# Reading the interface of a minibinder against a chalcid wasp RGS protein

An exposed leucine ringed by aspartates and glutamates marks this site on the target, an RGS domain-containing protein from Chalcidoidea. Every structure and binding outcome described here is a computed prediction, with no laboratory measurement behind it.

Target sequence: MAGSSKTIGCIGKCTSGLSLEELDRLTDDIQRTLAHAQGRKIFRKYLSHGRRKTDLACLDLYEQVAEYIDNERSYRLNTKSPSVEPLLADFNLALSAAEDLDDVSEIDLALLERYTQAADSRSRESMLDVLEETRSRMTNHLRQAHKGFRAYAKQPCPRS

Starting minibinder: SIDGEDFTPAQKVLTRAALAELLAAEDYHDNNIIDTPEEIEEFNRRLKRILKKIRIAAGPSPVGLEMLRRAMALYDAVN

That leucine is target L109. The binder's second helix faces it and the acidic stretch from target E99 to D103, while the third helix approaches target D108, L109 and E113. Each mutant is built on and compared with the template, meaning the best design so far, which at first is the starting minibinder.

1. What happens when R45M replaces an arginine on the binder's second helix with methionine? Result: The mutation is predicted to diminish binding. Binder R45 lies against target D102 and D103 and forms a salt bridge with the latter. Methionine is similarly flexible but nonpolar, probably a poor match for this acidic loop, and the mutant cannot be placed reliably on the target.

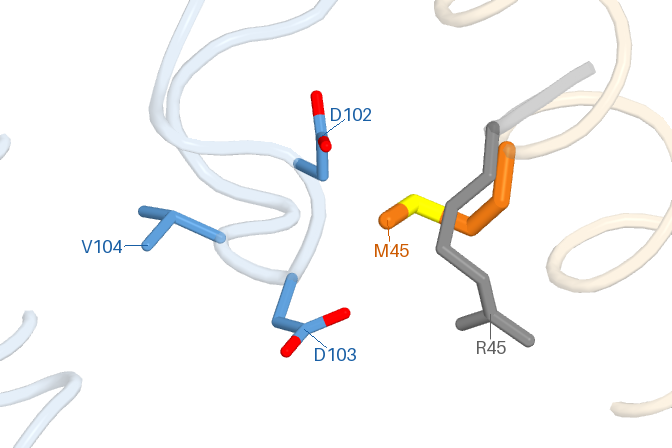
R45M beside target D102, D103 and V104, with the old side chain in gray, the new one in orange and target residues in blue. Each close-up shows one of several predicted models, with close polar atoms joined by dashes; the text follows the consensus of the predictions, so the two can differ.

2. Does N32T, in a binder loop, make a difference? Result: It is predicted to be tolerated, with no clear gain, so the template stays. Neither asparagine nor threonine keeps steady contact with the target.

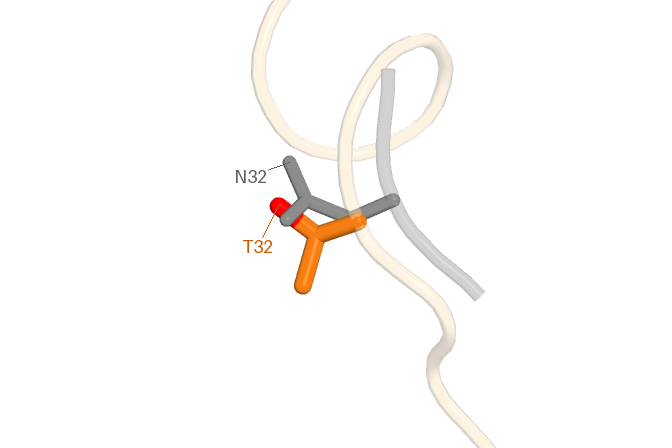
N32T, with no target residue near enough to be drawn.

3. How does an aromatic ring fare in R45Y? Result: It is predicted to be severely damaging. The arginine's contacts with target D102 and D103 give way to an uncertain binding arrangement. A bulky, rigid ring seems to suit the loop even less than methionine does.

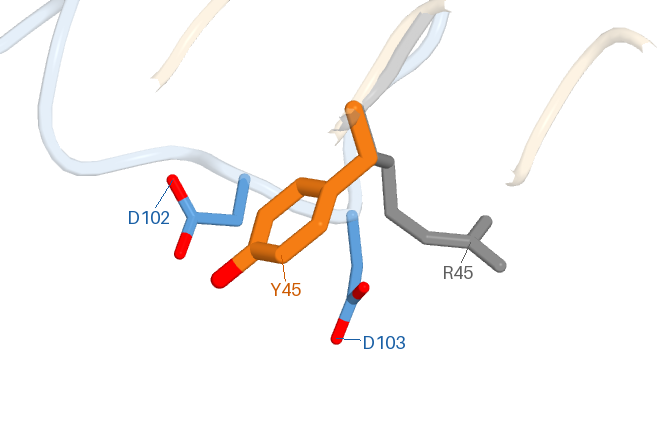
R45Y laid onto the template's pose, with target D102 and D103.

4. What does K52T do on the second helix? Result: The mutant is predicted to bind more weakly. Binder K52 rests against target E99 and pairs with D100. Short, neutral threonine presumably cannot replace that salt bridge, although its own contacts are too uncertain to read.

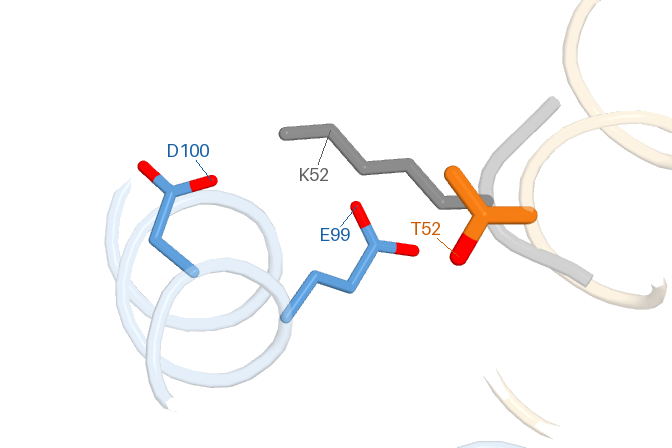
K52T with target E99 and D100.

5. Can tyrosine stand in for arginine in R55Y? Result: Predicted binding diminishes sharply. Binder R55 leans on target L95 and forms a salt bridge with E99. Tyrosine offers nonpolar surface but no positive charge, which may be why no dependable complex emerges.

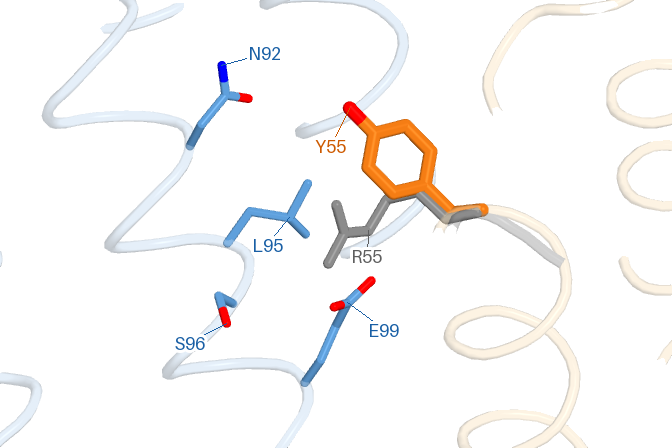
R55Y laid onto the template's pose, with target N92, L95, S96 and E99.

6. On the third helix, what follows from Y75L? Result: The mutation is predicted to be damaging. Binder Y75 hydrogen-bonds to target D108 and covers part of L109. Leucine has neither the hydroxyl nor the ring, and with the mutant's placement unclear, their roles cannot be separated here.

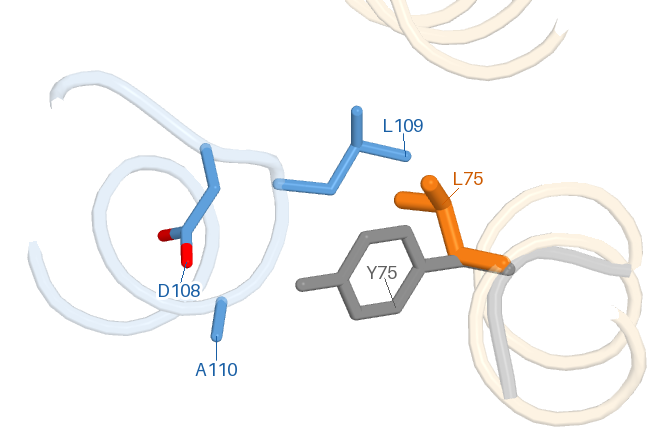
Y75L laid onto the template's pose, with target D108, L109 and A110.

7. And the smaller side chain of Y75V? Result: This mutant is also predicted to bind more weakly. It finds no convincing position on the target. Valine probably falls short of target D108 and L109, which tyrosine reaches, and its branching is generally unfavorable in helices.

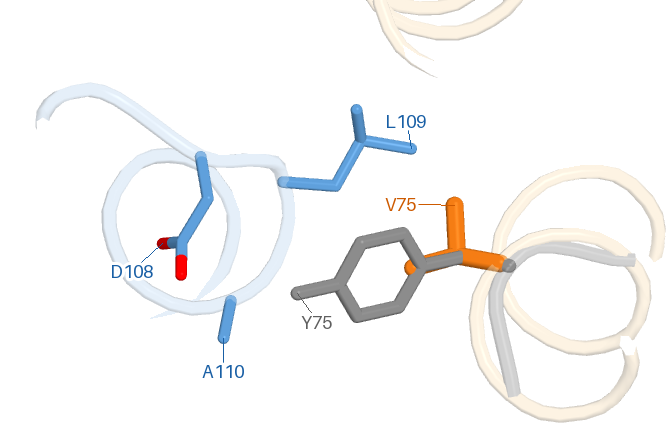
Y75V laid onto the template's pose, with target D108, L109 and A110.

8. What if K48I puts a hydrophobic residue on the second helix? Result: It is predicted to diminish binding greatly. Binder K48 hydrogen-bonds to the backbone of target L101, D102, V104 and I107 while lying along L109 and L112. Isoleucine has no amine to offer backbone oxygens, a likely reason the complex becomes poorly defined.

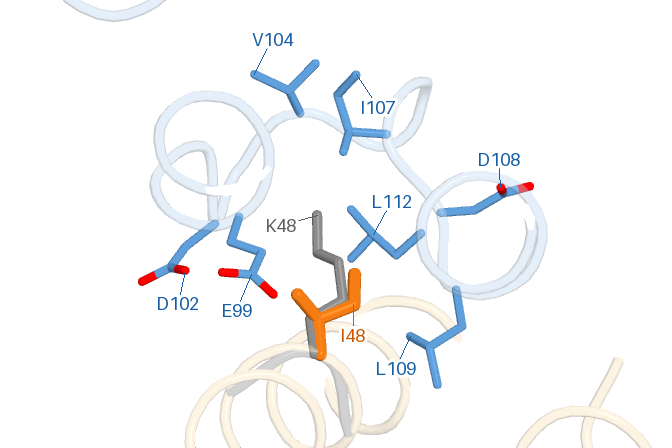
K48I laid onto the template's pose, with target E99, D102, V104, I107, D108, L109 and L112.

9. What if L68R puts a charged residue on the third helix? Result: It is predicted to boost binding greatly, and the mutant becomes the template. The leucine has no lasting target contact, whereas arginine forms salt bridges with target E113 and D120 and rests on T116. Binder R49 also gains a salt bridge with target D102. These gains apparently outweigh the contacts lost between binder K48 and target L101, binder L51 and target L109, and the packing of binder R55 against target E99, whose salt bridge survives.

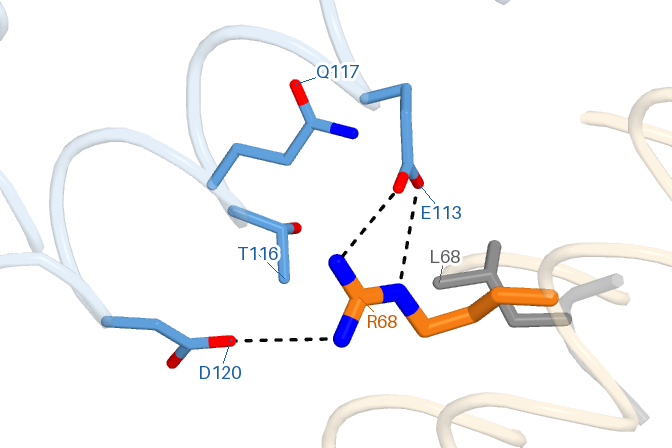
L68R with target E113, T116, Q117 and D120.

10. How does the binder respond to P60G in a loop? Result: It is predicted to bind more weakly. Proline only grazes target D120 and glycine makes no consistent contact, so contacts explain little. Glycine may loosen a loop that proline keeps stiff.

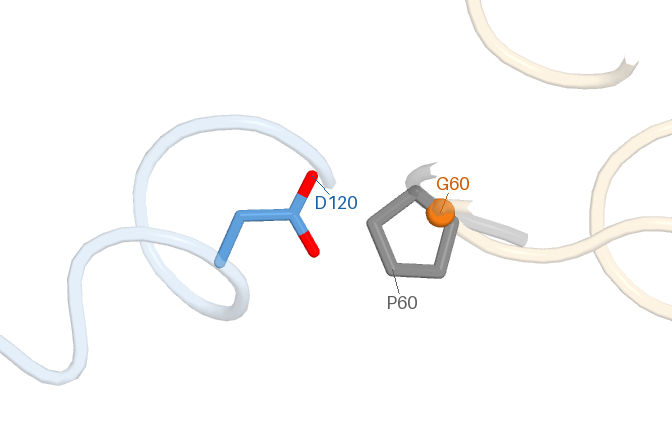
P60G with target D120.

11. What comes of reversing a charge with R55D? Result: The mutation is predicted to be highly damaging. The binder's placement becomes unreliable. Aspartate is probably too short to reach target L95 and would be expected to repel E99, the arginine's salt-bridge partner.

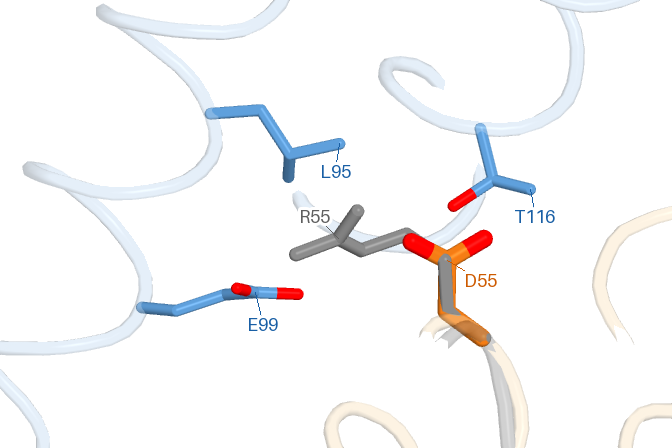
R55D laid onto the template's pose, with target L95, E99 and T116.

12. What does removing a hydroxyl with Y75F do? Result: It is predicted to be advantageous and is carried forward. The hydrogen bond to target D108 disappears, but the ring sits against both D108 and L109. Binder L51 now meets target L109 and L112, and binder M72 reaches target A110. Taken with the leucine and valine mutants, this suggests that the ring is the useful part of the tyrosine.

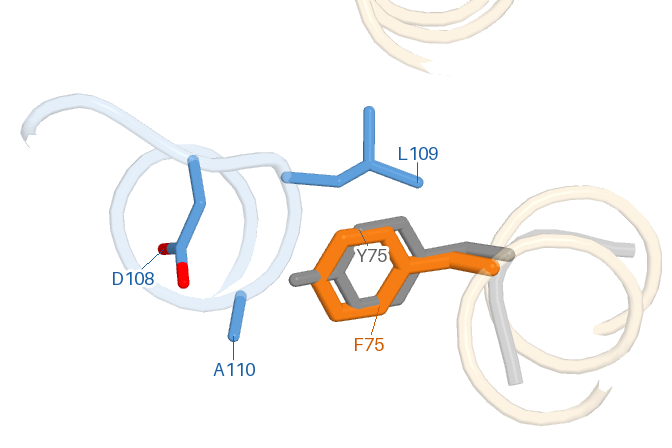
Y75F with target D108, L109 and A110.

13. How does the more polar side chain of L51H fare? Result: The mutant is predicted to bind more tightly and takes over as the template. Histidine keeps the leucine's contacts with target L109 and L112 and adds a hydrogen bond to E113, while binder R55 gains contact with target T116. A polar ring appears well suited to this border between hydrophobic and acidic surface.

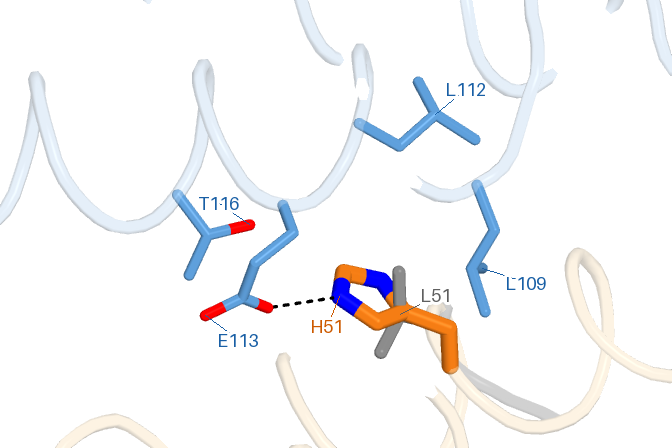
L51H with target L109, L112, E113 and T116.

14. What does the charge reversal R45E bring? Result: It is predicted to be tolerated, and the template is unchanged. In this template, binder R45 touches target D102 and D103 without a salt bridge. Glutamate brings like charge near both but hydrogen-bonds to the D103 backbone. Binder E41 also comes near target D103, and binder K48 loses its contacts with target D102 and L109. The contacts do not readily explain why this costs so little.

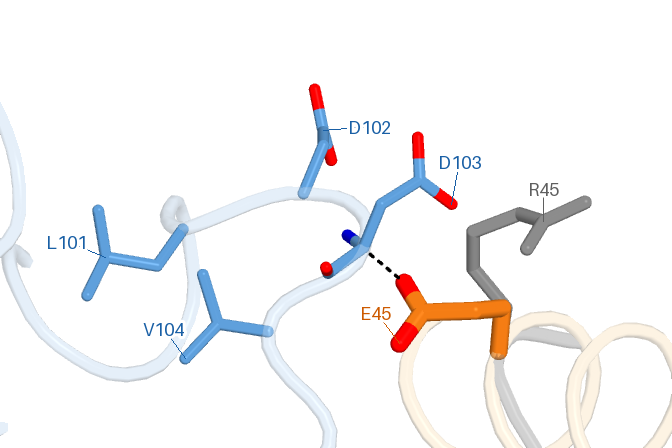
R45E with target L101, D102, D103 and V104.

15. What is the effect of a larger side chain in M72W? Result: It is predicted to diminish binding. Binder M72 fits against target L109, A110 and E113, but tryptophan retains only A110. The rigid ring probably cannot follow the surface as methionine does.

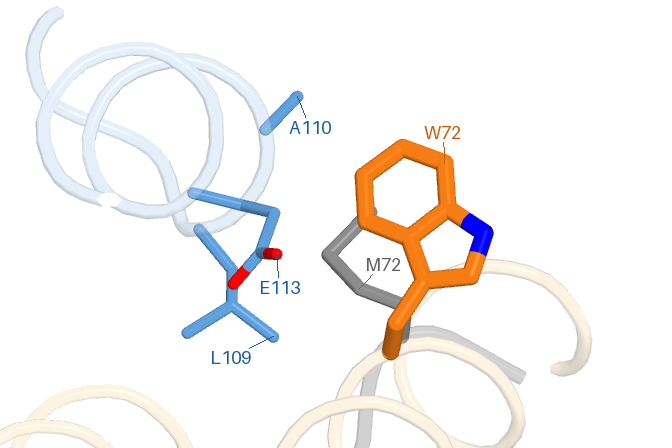
M72W with target L109, A110 and E113.

16. Does exchanging one positive residue for another in R45K matter? Result: Predicted binding is about the same, so arginine stays. Lysine keeps the contacts with target D102 and D103 and adds a salt bridge to D103. Position 45 may favor a flexible, hydrophilic side chain more than a particular charge, though methionine and tyrosine were tried on a different template.

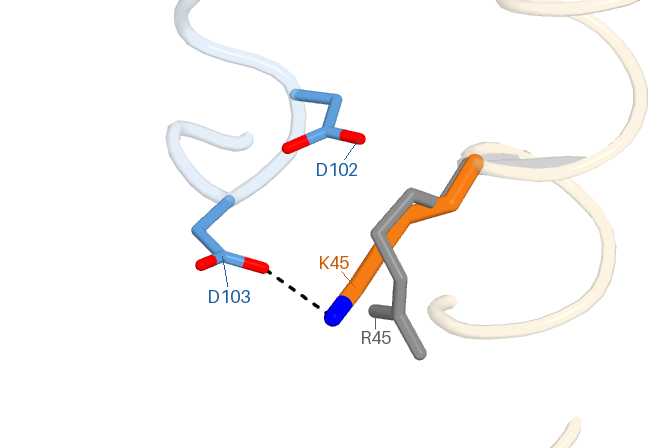
R45K with target D102 and D103.

17. What about neutralizing a second-helix glutamate with E41Q? Result: The mutation is predicted to be tolerated but is not kept. Glutamate just brushes target S105, and glutamine is equally marginal at D103, so the position seems peripheral.

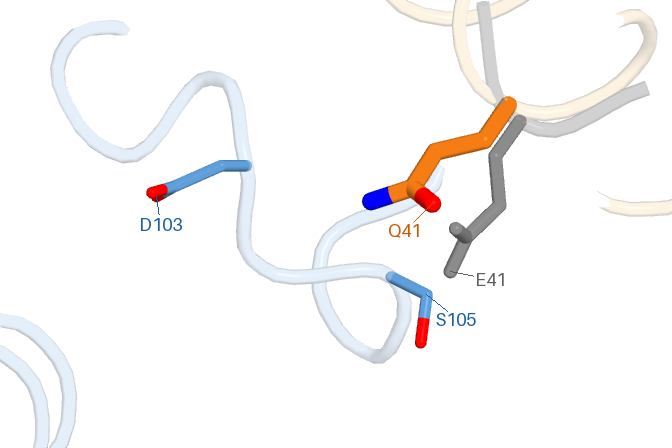
E41Q with target D103 and S105.

18. How does A71Y play out on the third helix? Result: The mutant is predicted to bind far more weakly. Alanine scarcely reaches target L109, whereas tyrosine presses against it. However, binder H51 shifts its hydrogen bond from target E113 to E99, binder K48 leaves target L109 while regaining the L101 backbone, and binder R55 loses target T116. The added bulk seems to rearrange an interface that already fits.

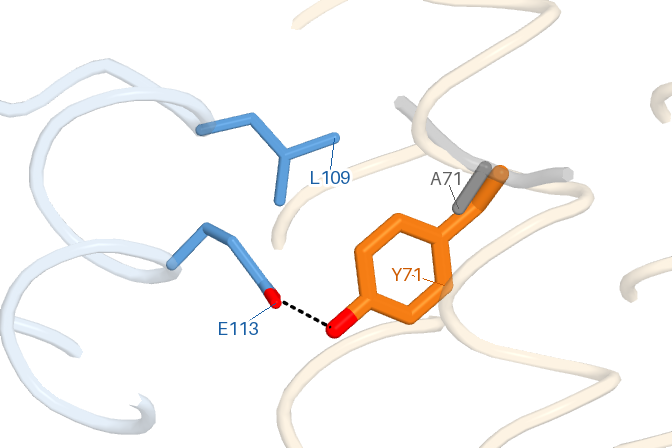
A71Y with target L109 and E113.

19. Can a neutral polar residue serve in R55Q? Result: The mutation is predicted to be very damaging. Glutamine gives up target L95 and the E99 salt bridge and only skims T116, while binder F75 picks up target A110. With tyrosine and aspartate also faring badly, position 55 appears to need both reach and positive charge.

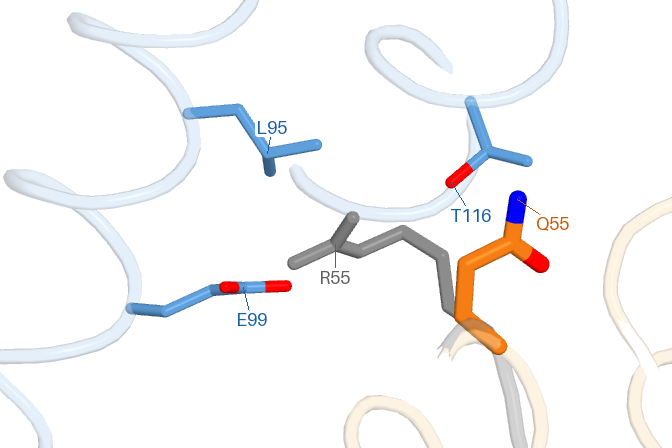
R55Q with target L95, E99 and T116.

The best design overall carries L51H+L68R+Y75F and is predicted to bind far more tightly than the start, with a confidently modelled interface.

Final minibinder: SIDGEDFTPAQKVLTRAALAELLAAEDYHDNNIIDTPEEIEEFNRRLKRIHKKIRIAAGPSPVGLEMRRRAMALFDAVN

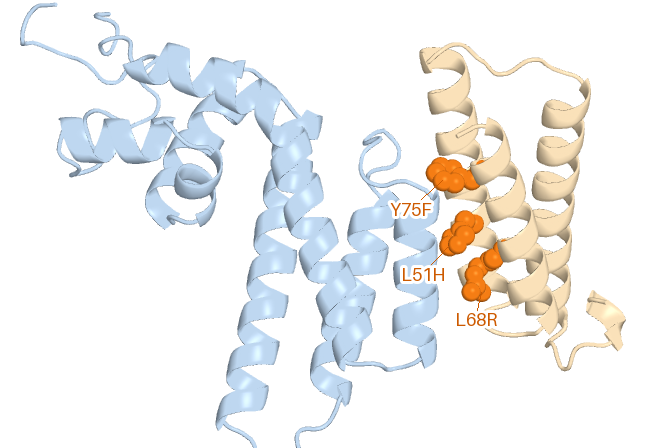
The whole final complex, with the target in pale blue, the binder in pale orange and the side chains of L51H+L68R+Y75F as orange spheres.

For this target, the predictions favor long, positive side chains around a snugly covered hydrophobic center. On the binder's second helix, K48 donates hydrogen bonds to the target's loop backbone, while R49, K52 and R55 pair with target D102, D100 and E99, respectively. On the third helix, R68 spans target E113 and D120. Around target L109, the favored binder residues are a flexible methionine at 72, a phenylalanine ring at 75 and a histidine at 51 that also bonds to target E113, alongside the untested L47.

The predictions argue against removing the charge and reach of binder positions 48, 52 and 55, adding large rings at 71 or 72, shrinking 75 to an aliphatic residue, or replacing P60 with glycine. Binder positions 32 and 41 accept the mild changes tried, and position 45 accepts a flexible side chain of either charge, with methionine and tyrosine best avoided there.